The target was NHP2-like protein 1: MTEPEVNPKAYPLADAQLTKTLLDLVQQSANYKQLRKGANEATKTLNRGIAEFIVMAADAEPLEIILHLPLLCEDKNVPYVFVRSKQALGRACGVSRPVIACSVTIKEGSQLKPQIQSVQQAIERLLV

The starting nanobody, numbered sequentially rather than by an antibody scheme: QVQLVESGGGLVQPGGSLRLSCAASGFPIDDVFMTWVRQAPGKGPEWIAVIDSNGYAVRTDSTKGRFTISRDNAKNTLYLQMTSLKPEDTALYYCAKSEDDFGADYYRGPGTQVTVSS

This is the structural model for those sequences.
Amino acid sequence: MTEPEVNPKAYPLADAQLTKTLLDLVQQSANYKQLRKGANEATKTLNRGIAEFIVMAADAEPLEIILHLPLLCEDKNVPYVFVRSKQALGRACGVSRPVIACSVTIKEGSQLKPQIQSVQQAIERLLV
Amino acid sequence: QVQLVESGGGLVQPGGSLRLSCAASGFPIDDVFMTWVRQAPGKGPEWIAVIDSNGYAVRTDSTKGRFTISRDNAKNTLYLQMTSLKPEDTALYYCAKSEDDFGADYYRGPGTQVTVSS
């Protein structure tokens, strides 16, 4: 399938491989109760200092309603990344509606910690 | 049933101030995050400021701290206080809300025009 053009403000954008890893981890995070769904919830986790990383959808319309999140993430030193599809992100979050942003949250003793750390490093490599 | 109606725009000289209002109905304004967005002629929409359900606000760097978002929960009204206005601030300004906790859909008002010209 030909990939649609992505809004250049959706930076950094995960490639296909990282996207699959991110969506799988989001789904696992939901199962482990380490996920907050939605742009409002993602904003709250950043303000509370409990976000491990933030995933956003590049096809949010208008994208501008979530562009405060990259700024807040940079201010809080939290990794952030866009995936192409809000429909795919919604499915990963375990809901039947599109999701334009979500937050994988800090949990002491989490079984997901190695996977979360690996994703955080992969996101940081996108900035090189 | 959800309705957002902006007001307070108009023609103002450079250096002037305006306070924009966004009257909300059909939902409590502190139930979701609320956003001010502007769209200048021939340009795409630009995010200006957001205020979350708890009252925490973030604003775009492009306005250099000249614009402040706030709200009055008793009046169910969102505000944008604009100061030191410049010609490049000329745009249609509108407020928007997320549809639900997921933020995938949004509603916006029709907007209020701000024109900064001598």
């Amino acid at each position: 399938m030909t990939e649609p053009e992505v809004n250049p403000k959706a930076y950094p954008l995960a490639d296909a491989q990282l996207t699959k890893t991110l969506l799988d981890l989001v789904q696992q995070s939901a199962n482990y109760k380490q996920l907050r769904k939605g742009a409002n919830e993602a904003t709250k986790t950043l303000n509370r200092g409990i976000a491990e990383f933030i995933v956003m959808a590049a096809d949010a319309e208008p994208l501008e309603i979530i562009l405060h999140l990259p700024l807040l993430c940079e201010d809080k030193n939290v990794p952030y990344v866009f995936v192409r599809s809000k429909q795919a992100l919604g499915r990963a979050c375990g809901v039947s509606r599109p999701v334009i942003a979500c937050s994988v949250t800090i949990k002491e003793g989490s079984q997901l910690k190695p996977q979360i750390q690996s994703v955080q490093q992969a996101i940081e490599r996108l900035l090189v | 049933q959800v309705q957002l109606v902006e007001s307070g725009g108009g023609l103002v000289q450079p250096g002037g101030s305006l306070r924009l209002s966004c009257a909300a109905s059909g939902f409590p304004i502190d139930d979701v995050f609320m956003t001010w967005v502007r769209q200048a002629p021939g340009k795409g929409p630009e995010w200006i400021a957001v205020i979350d359900s708890n009252g925490y606000a973030v604003r775009t760097d492009s306005t250099k701290g000249r614009f402040t978002i706030s709200r009055d929960n008793a009046k169910n009204t969102l505000y944008l206080q604009m100061t030191s206005l410049k010609p490049e601030d000329t745009a249609l300004y509108y407020c928007a809300k997320s549809e639900d906790d997921f933020g995938a859909d949004y509603y916006r008002g029709p907007g209020t025009q701000v024109t900064v010209s001598s």

Every structure here was computed rather than measured, and every verdict on binding is a prediction drawn from a modelled interface.

The first mutant was Y56F/D101I/G103A. The binder's Y56, in CDR2, had no consistent partner; in CDR3, D101 lay near the like-charged target E41, and G103 grazed target I65 and I100. Judged against the starting design, the mutant's predicted hold was looser. It could not be placed reliably on the target, so no contacts showed which edit was responsible. The starting design remained the incumbent.

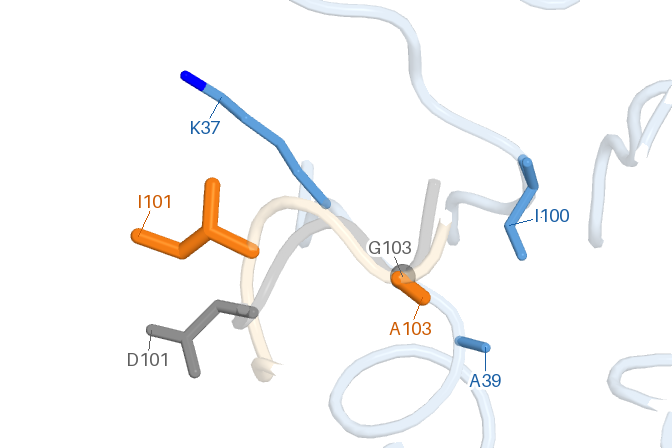
D101I and G103A near target K37, A39 and I100, with old side chains gray, new ones orange and target residues blue. The close-ups each come from a single predicted structure, whose polar contacts are dashed; the text follows the consensus of the predictions, so the two can differ.

Next came D105M, replacing a CDR3 aspartate that formed a salt bridge with target R97. Calculations indicated that it favored complex formation, and it was carried forward. The methionine found no lasting contact, so the contacts did not explain the gain. Possibly the salt bridge had not repaid the cost of stripping water from the aspartate.

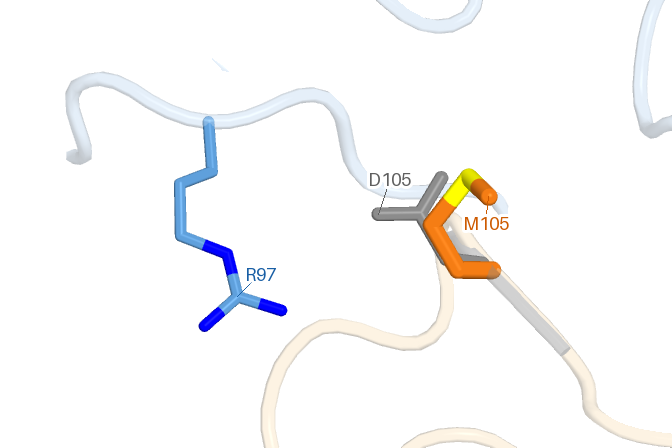
D105M beside target R97.

G103Q added a side chain to the CDR3 glycine, which now brushed target G38 and I100. With it installed, the nanobody was predicted to be an inferior binder, and the glycine stayed. No dependable binding arrangement emerged. Glycine fits tight spaces and allows unusual backbone turns, and the loop may have needed either property.

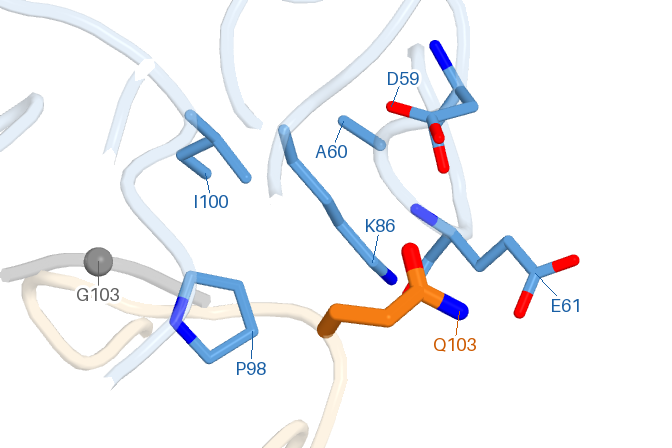
G103Q laid onto the earlier design's pose, among target D59, A60, E61, K86, P98 and I100.

F33M/D52T/Y56F spanned two loops. In CDR1, F33 rested against target A39, N40 and H68, with a backbone hydrogen bond to N40. In CDR2, D52 touched target T43 and hydrogen-bonded to N47, while Y56 now leaned on target L72. As far as predicted binding went, the combination was highly beneficial, and it became the incumbent.

M33 kept the same packing partners, T52 met target T43 and K44, and F56 spread across target T43, N47 and L72. The binder's unedited S53 gained hydrogen bonds to target N40 and K44, although its F102 lost contact with target R97. CDR2 seemed to have settled more snugly against the target's helices, but no single edit could be credited.

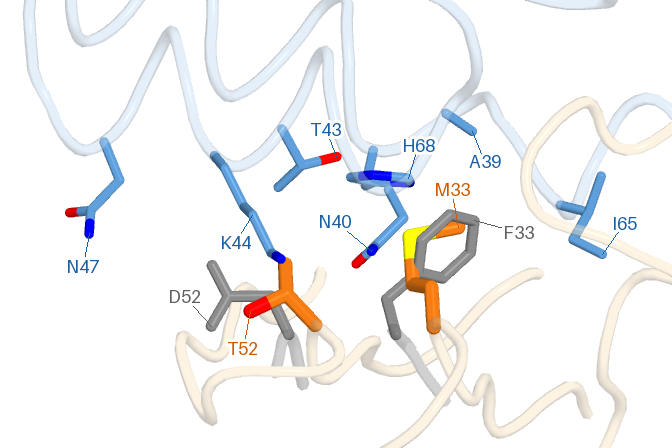
F33M and D52T with target A39, N40, T43, K44, N47 and H68.

F56Y/R59I/K97F restored the hydroxyl to the ring lying on target T43, N47 and L72. It also replaced CDR2's R59, which skimmed target L71, and CDR3's K97, which had no regular partner. Recognition of the target was expected to continue essentially unaltered, and the incumbent stood. Each new residue repeated its predecessor's contacts or lack of them, suggesting that the ring at position 56 mattered more than its hydroxyl.

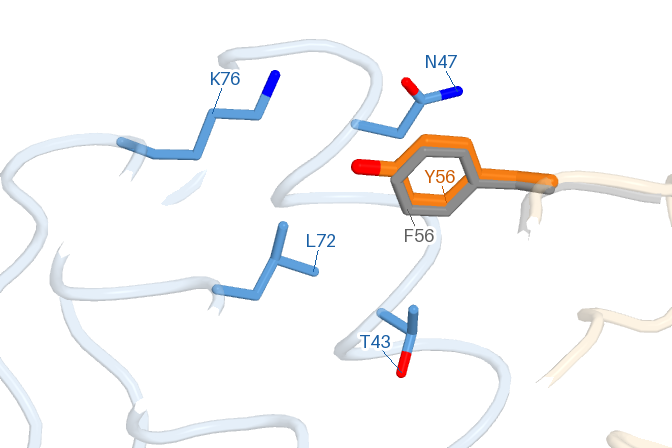
F56Y with target T43, N47, L72 and K76.

In V50D/D101T/F102L, the outgoing V50 of CDR2 had pressed on target H68. In CDR3, D101 had lightly touched target K37, G38 and A39, and F102 had nestled against target K37, V95 and V99. The mutant's modelled hold was far looser than the incumbent's, and it was dropped. The nanobody sat differently, with D50 on target Q28, T101 just reaching target R91, and L102 unengaged. Putting a charge at a packed position or losing the aromatic ring could each have undermined the original arrangement.

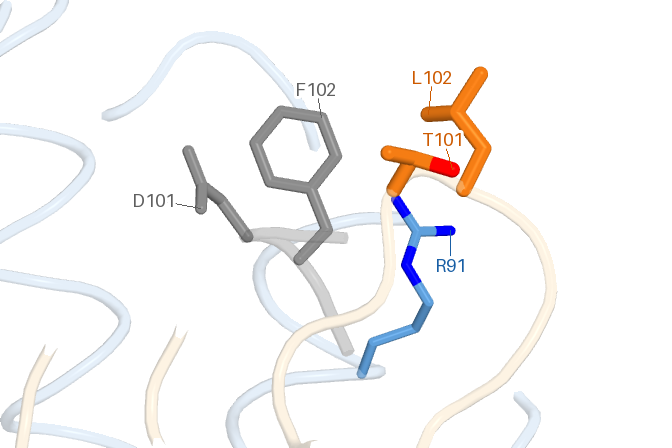
F102L and D101T near target R91, with the old binder laid onto the new pose.

N54Y/R59L/D101Y changed CDR2's N54, which lay against target K44, along with R59 and D101, which made only glancing contact with target L71 and K37 to A39, respectively. Calculations indicated that it strongly disfavored complex formation, so it was set aside. Y54 touched target K44 and N47, L59 had no firm contact, and Y101 brushed target K37, G38, P98 and V99. The nanobody shifted: its framework W47 traded target L67 and H68 for P62 and I65, and its P45 left target E64. The bulky tyrosines may have nudged it out of place.

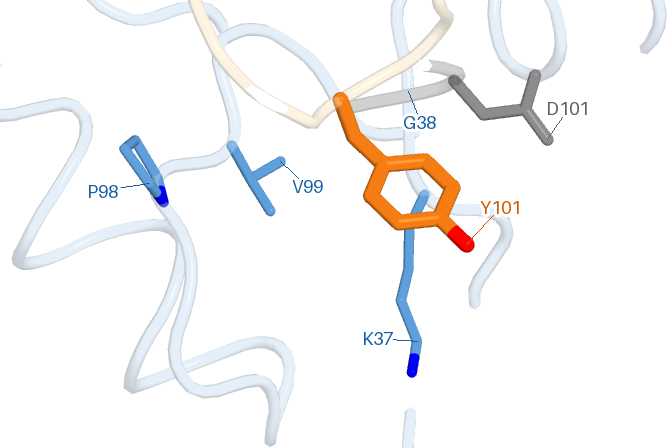
D101Y with target K37, G38, P98 and V99.

F56L/F102I/A104R replaced the CDR2 ring on target T43, N47 and L72, the CDR3 ring on target K37, V95 and V99, and a CDR3 alanine on target P98. With these edits in place, the nanobody was expected to be a poorer binder, and none was kept. L56 retained only target N47, and I102 touched only target R97, whose positive charge now lay near the binder's R104. Reduced packing and charge repulsion probably outweighed a new backbone hydrogen bond between binder D101 and target G38.

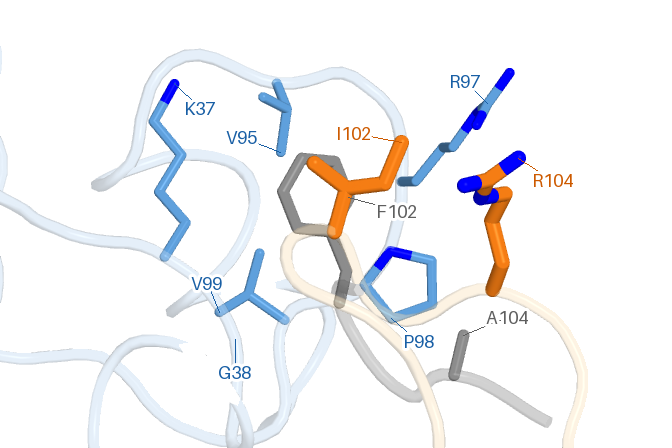
F102I and A104R with target K37, V95, R97, P98 and V99.

M33Y/T52H/E99Y introduced a ring into each CDR. M33 had contacted target A39, N40 and H68, T52 had contacted target T43 and K44, and E99 had no settled partner. For predicted binding, the set was severely detrimental, and the incumbent stayed. The mutant could not be positioned with confidence. Crowding at binder positions 33 and 52 was plausible, but there were no contacts to confirm it.

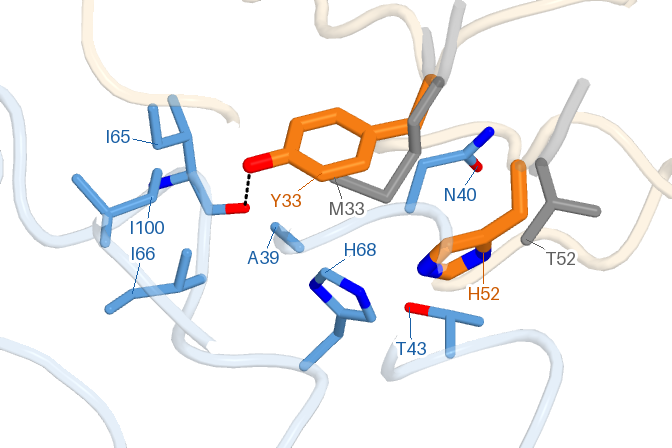
M33Y and T52H with target A39, N40, T43, I65 and H68.

S98V/D100W altered CDR3, where S98 grazed target I65 and D100 formed a salt bridge with target R97. Recognition was predicted to deteriorate sharply, and the pair was discarded. Again no trustworthy placement emerged. The lost salt bridge, the tryptophan's bulk and the branched valine's effect on loop shape were all candidates that this mutant could not separate.

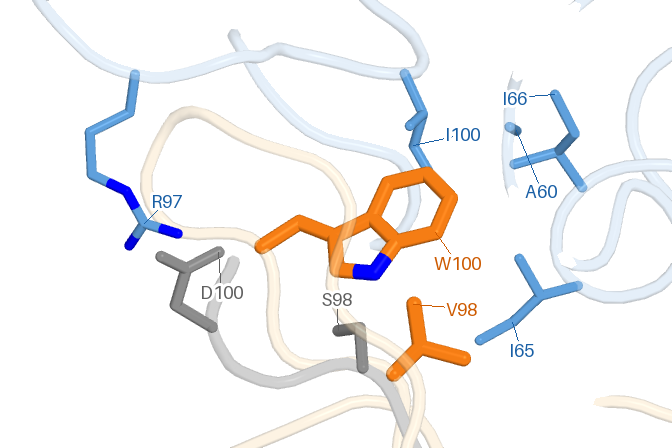
D100W and S98V laid onto the earlier design's pose, with target A60, I65, I66, R97 and I100.

F56I, on its own, exchanged the ring covering target T43, N47 and L72 for a branched aliphatic side chain. Its computed hold was looser than the incumbent's, so phenylalanine remained. I56 touched target K44 and N47 but no longer T43 or L72. As leucine had lost the same partners and tyrosine had kept them, spanning this patch appeared to take a broad aromatic ring.

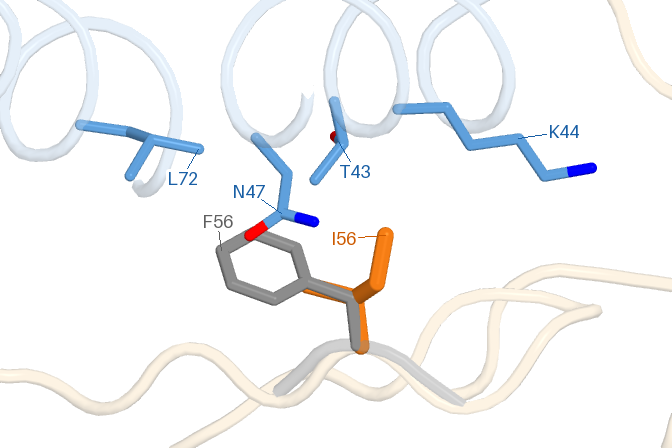
F56I with target T43, K44, N47 and L72.

N54D/F102Y put a charge on the CDR2 residue beside target K44 and a hydroxyl on the CDR3 ring beside target K37, V95 and V99. In the calculations the pair favored complex formation, and it became the incumbent. D54 stayed on target K44 and added a salt bridge to R48. Y102 lay against target K37, R97 and V99, and its backbone hydrogen-bonded to that of target I100. An acid likely suited this basic stretch of helix, though either edit could have supplied the gain.

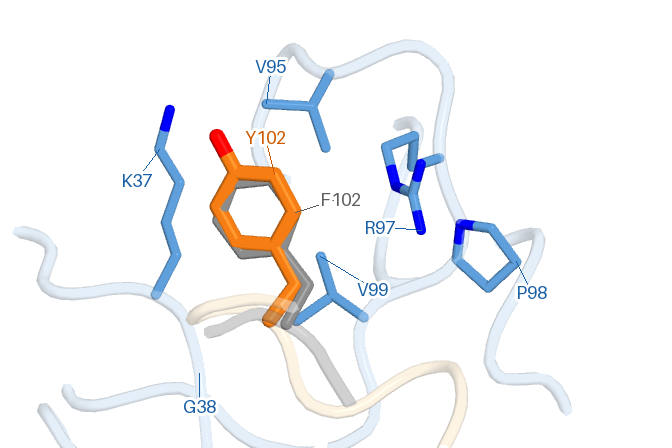
F102Y with target K37, V95, R97 and V99.

D100S removed the CDR3 carboxylate paired with target R97. With serine installed, the nanobody was predicted to be a roughly equivalent binder, and the incumbent was retained. S100 made no persistent contact, while framework W47 picked up target E64. The salt bridge therefore looked dispensable, which pointed to bulk or loop shape as the likelier trouble in S98V/D100W.

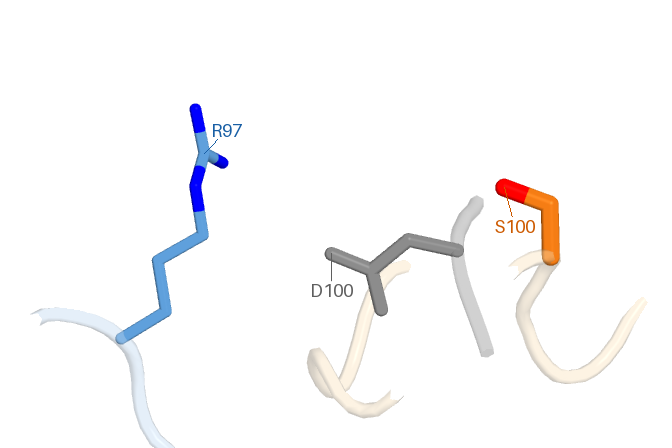
D100S beside target R97.

D31K/D101E/Y106F reversed the charge of CDR1's D31, which had no stable contact. In CDR3, it lengthened D101, which skimmed target K37 through N40, and took the hydroxyl from Y106, which rested on target P62 and I65. As far as modelled binding went, the set was beneficial, and it was carried forward.

Neither K31 nor E101 engaged the target consistently, and F106 kept the same partners. Elsewhere, binder S98 settled onto target I65, and binder E99 met target G38 and hydrogen-bonded to the backbone of A39. Binder V58 and Y102 lost target L72 and R97, respectively. The benefit may have been indirect, through a reseating of CDR3, and could not be assigned to one edit.

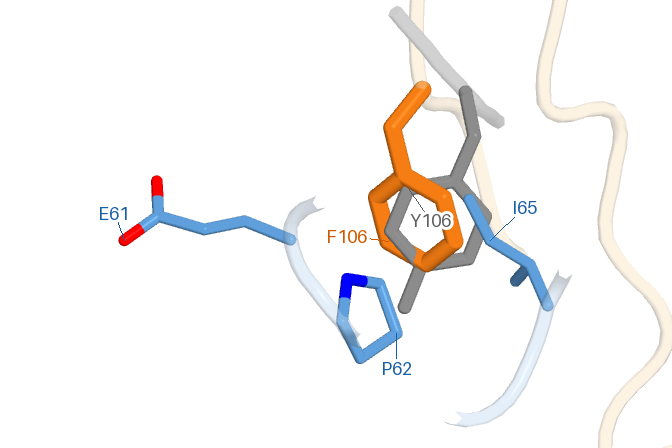
Y106F with target E61, P62 and I65.

Y102W enlarged the CDR3 ring, which by then lay on target K37 and V95. Recognition was predicted to stay much the same, and tyrosine was kept. W102 held both partners and also reached target R97, suggesting that the site had room for a larger ring but gained little from it.

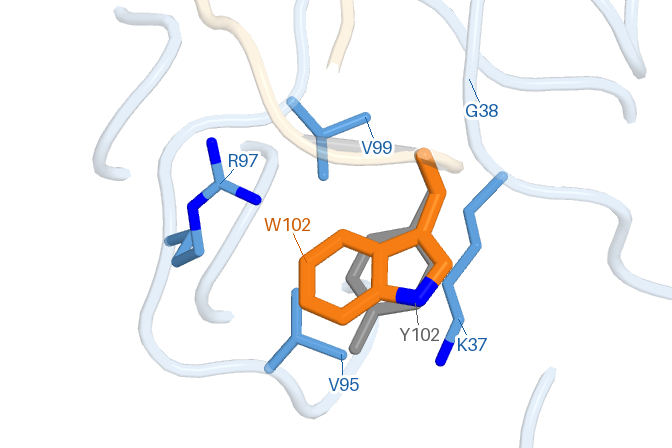
Y102W with target K37, G38, V95, R97 and V99.

The best design overall carried D31K/F33M/D52T/N54D/Y56F/D101E/F102Y/D105M/Y106F. It was predicted to bind far better than the starting nanobody, through a confidently modelled interface.

Its sequence was: QVQLVESGGGLVQPGGSLRLSCAASGFPIDKVMMTWVRQAPGKGPEWIAVITSDGFAVRTDSTKGRFTISRDNAKNTLYLQMTSLKPEDTALYYCAKSEDEYGAMFYRGPGTQVTVSS

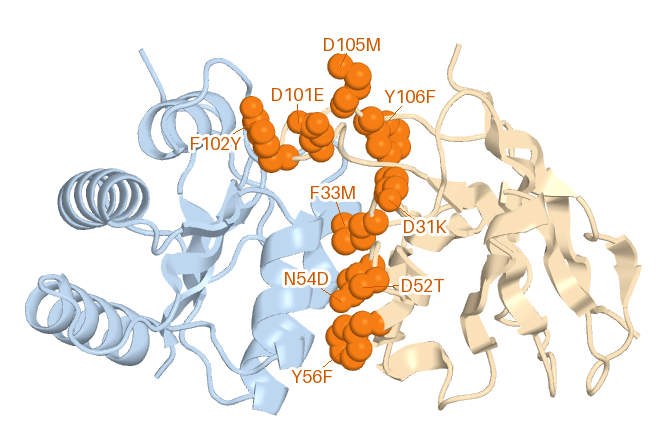
The whole final complex, with the target pale blue, the binder pale orange and side chains that differ from the start as orange spheres.

Taken together, the predictions favored a binder fitted closely to the target's helices. Binder position 56 gave the clearest lesson, preferring an aromatic ring across target T43, N47 and L72. The best design also placed a flexible M33 against target A39, N40 and H68, small polar T52 and S53 along target N40 to K44, and an acidic D54 opposite target R48, although the edits among these were only tested in combination. Its unchanged W47 and V50 supplied nonpolar packing around target H68.

In CDR3, the predictions favored glycine at 103, an aromatic residue at 102 against target K37 and V95, and probably a small residue at 104 against target P98. The ring at 106 covered target P62 and I65, while binder E99 hydrogen-bonded to the target backbone at A39 and N40. Salt bridges to target R97 counted for little: the one from binder position 100 was expendable, and methionine was preferred to aspartate at 105.

The predictions argued against aliphatic replacements at binder position 56 and an added side chain at 103. Less certainly, because the edits came in groups, they also disfavored aliphatic residues at 102, an acid at 50, a positive charge at 104 near target R97, and bulky rings at 52, 54 or 100.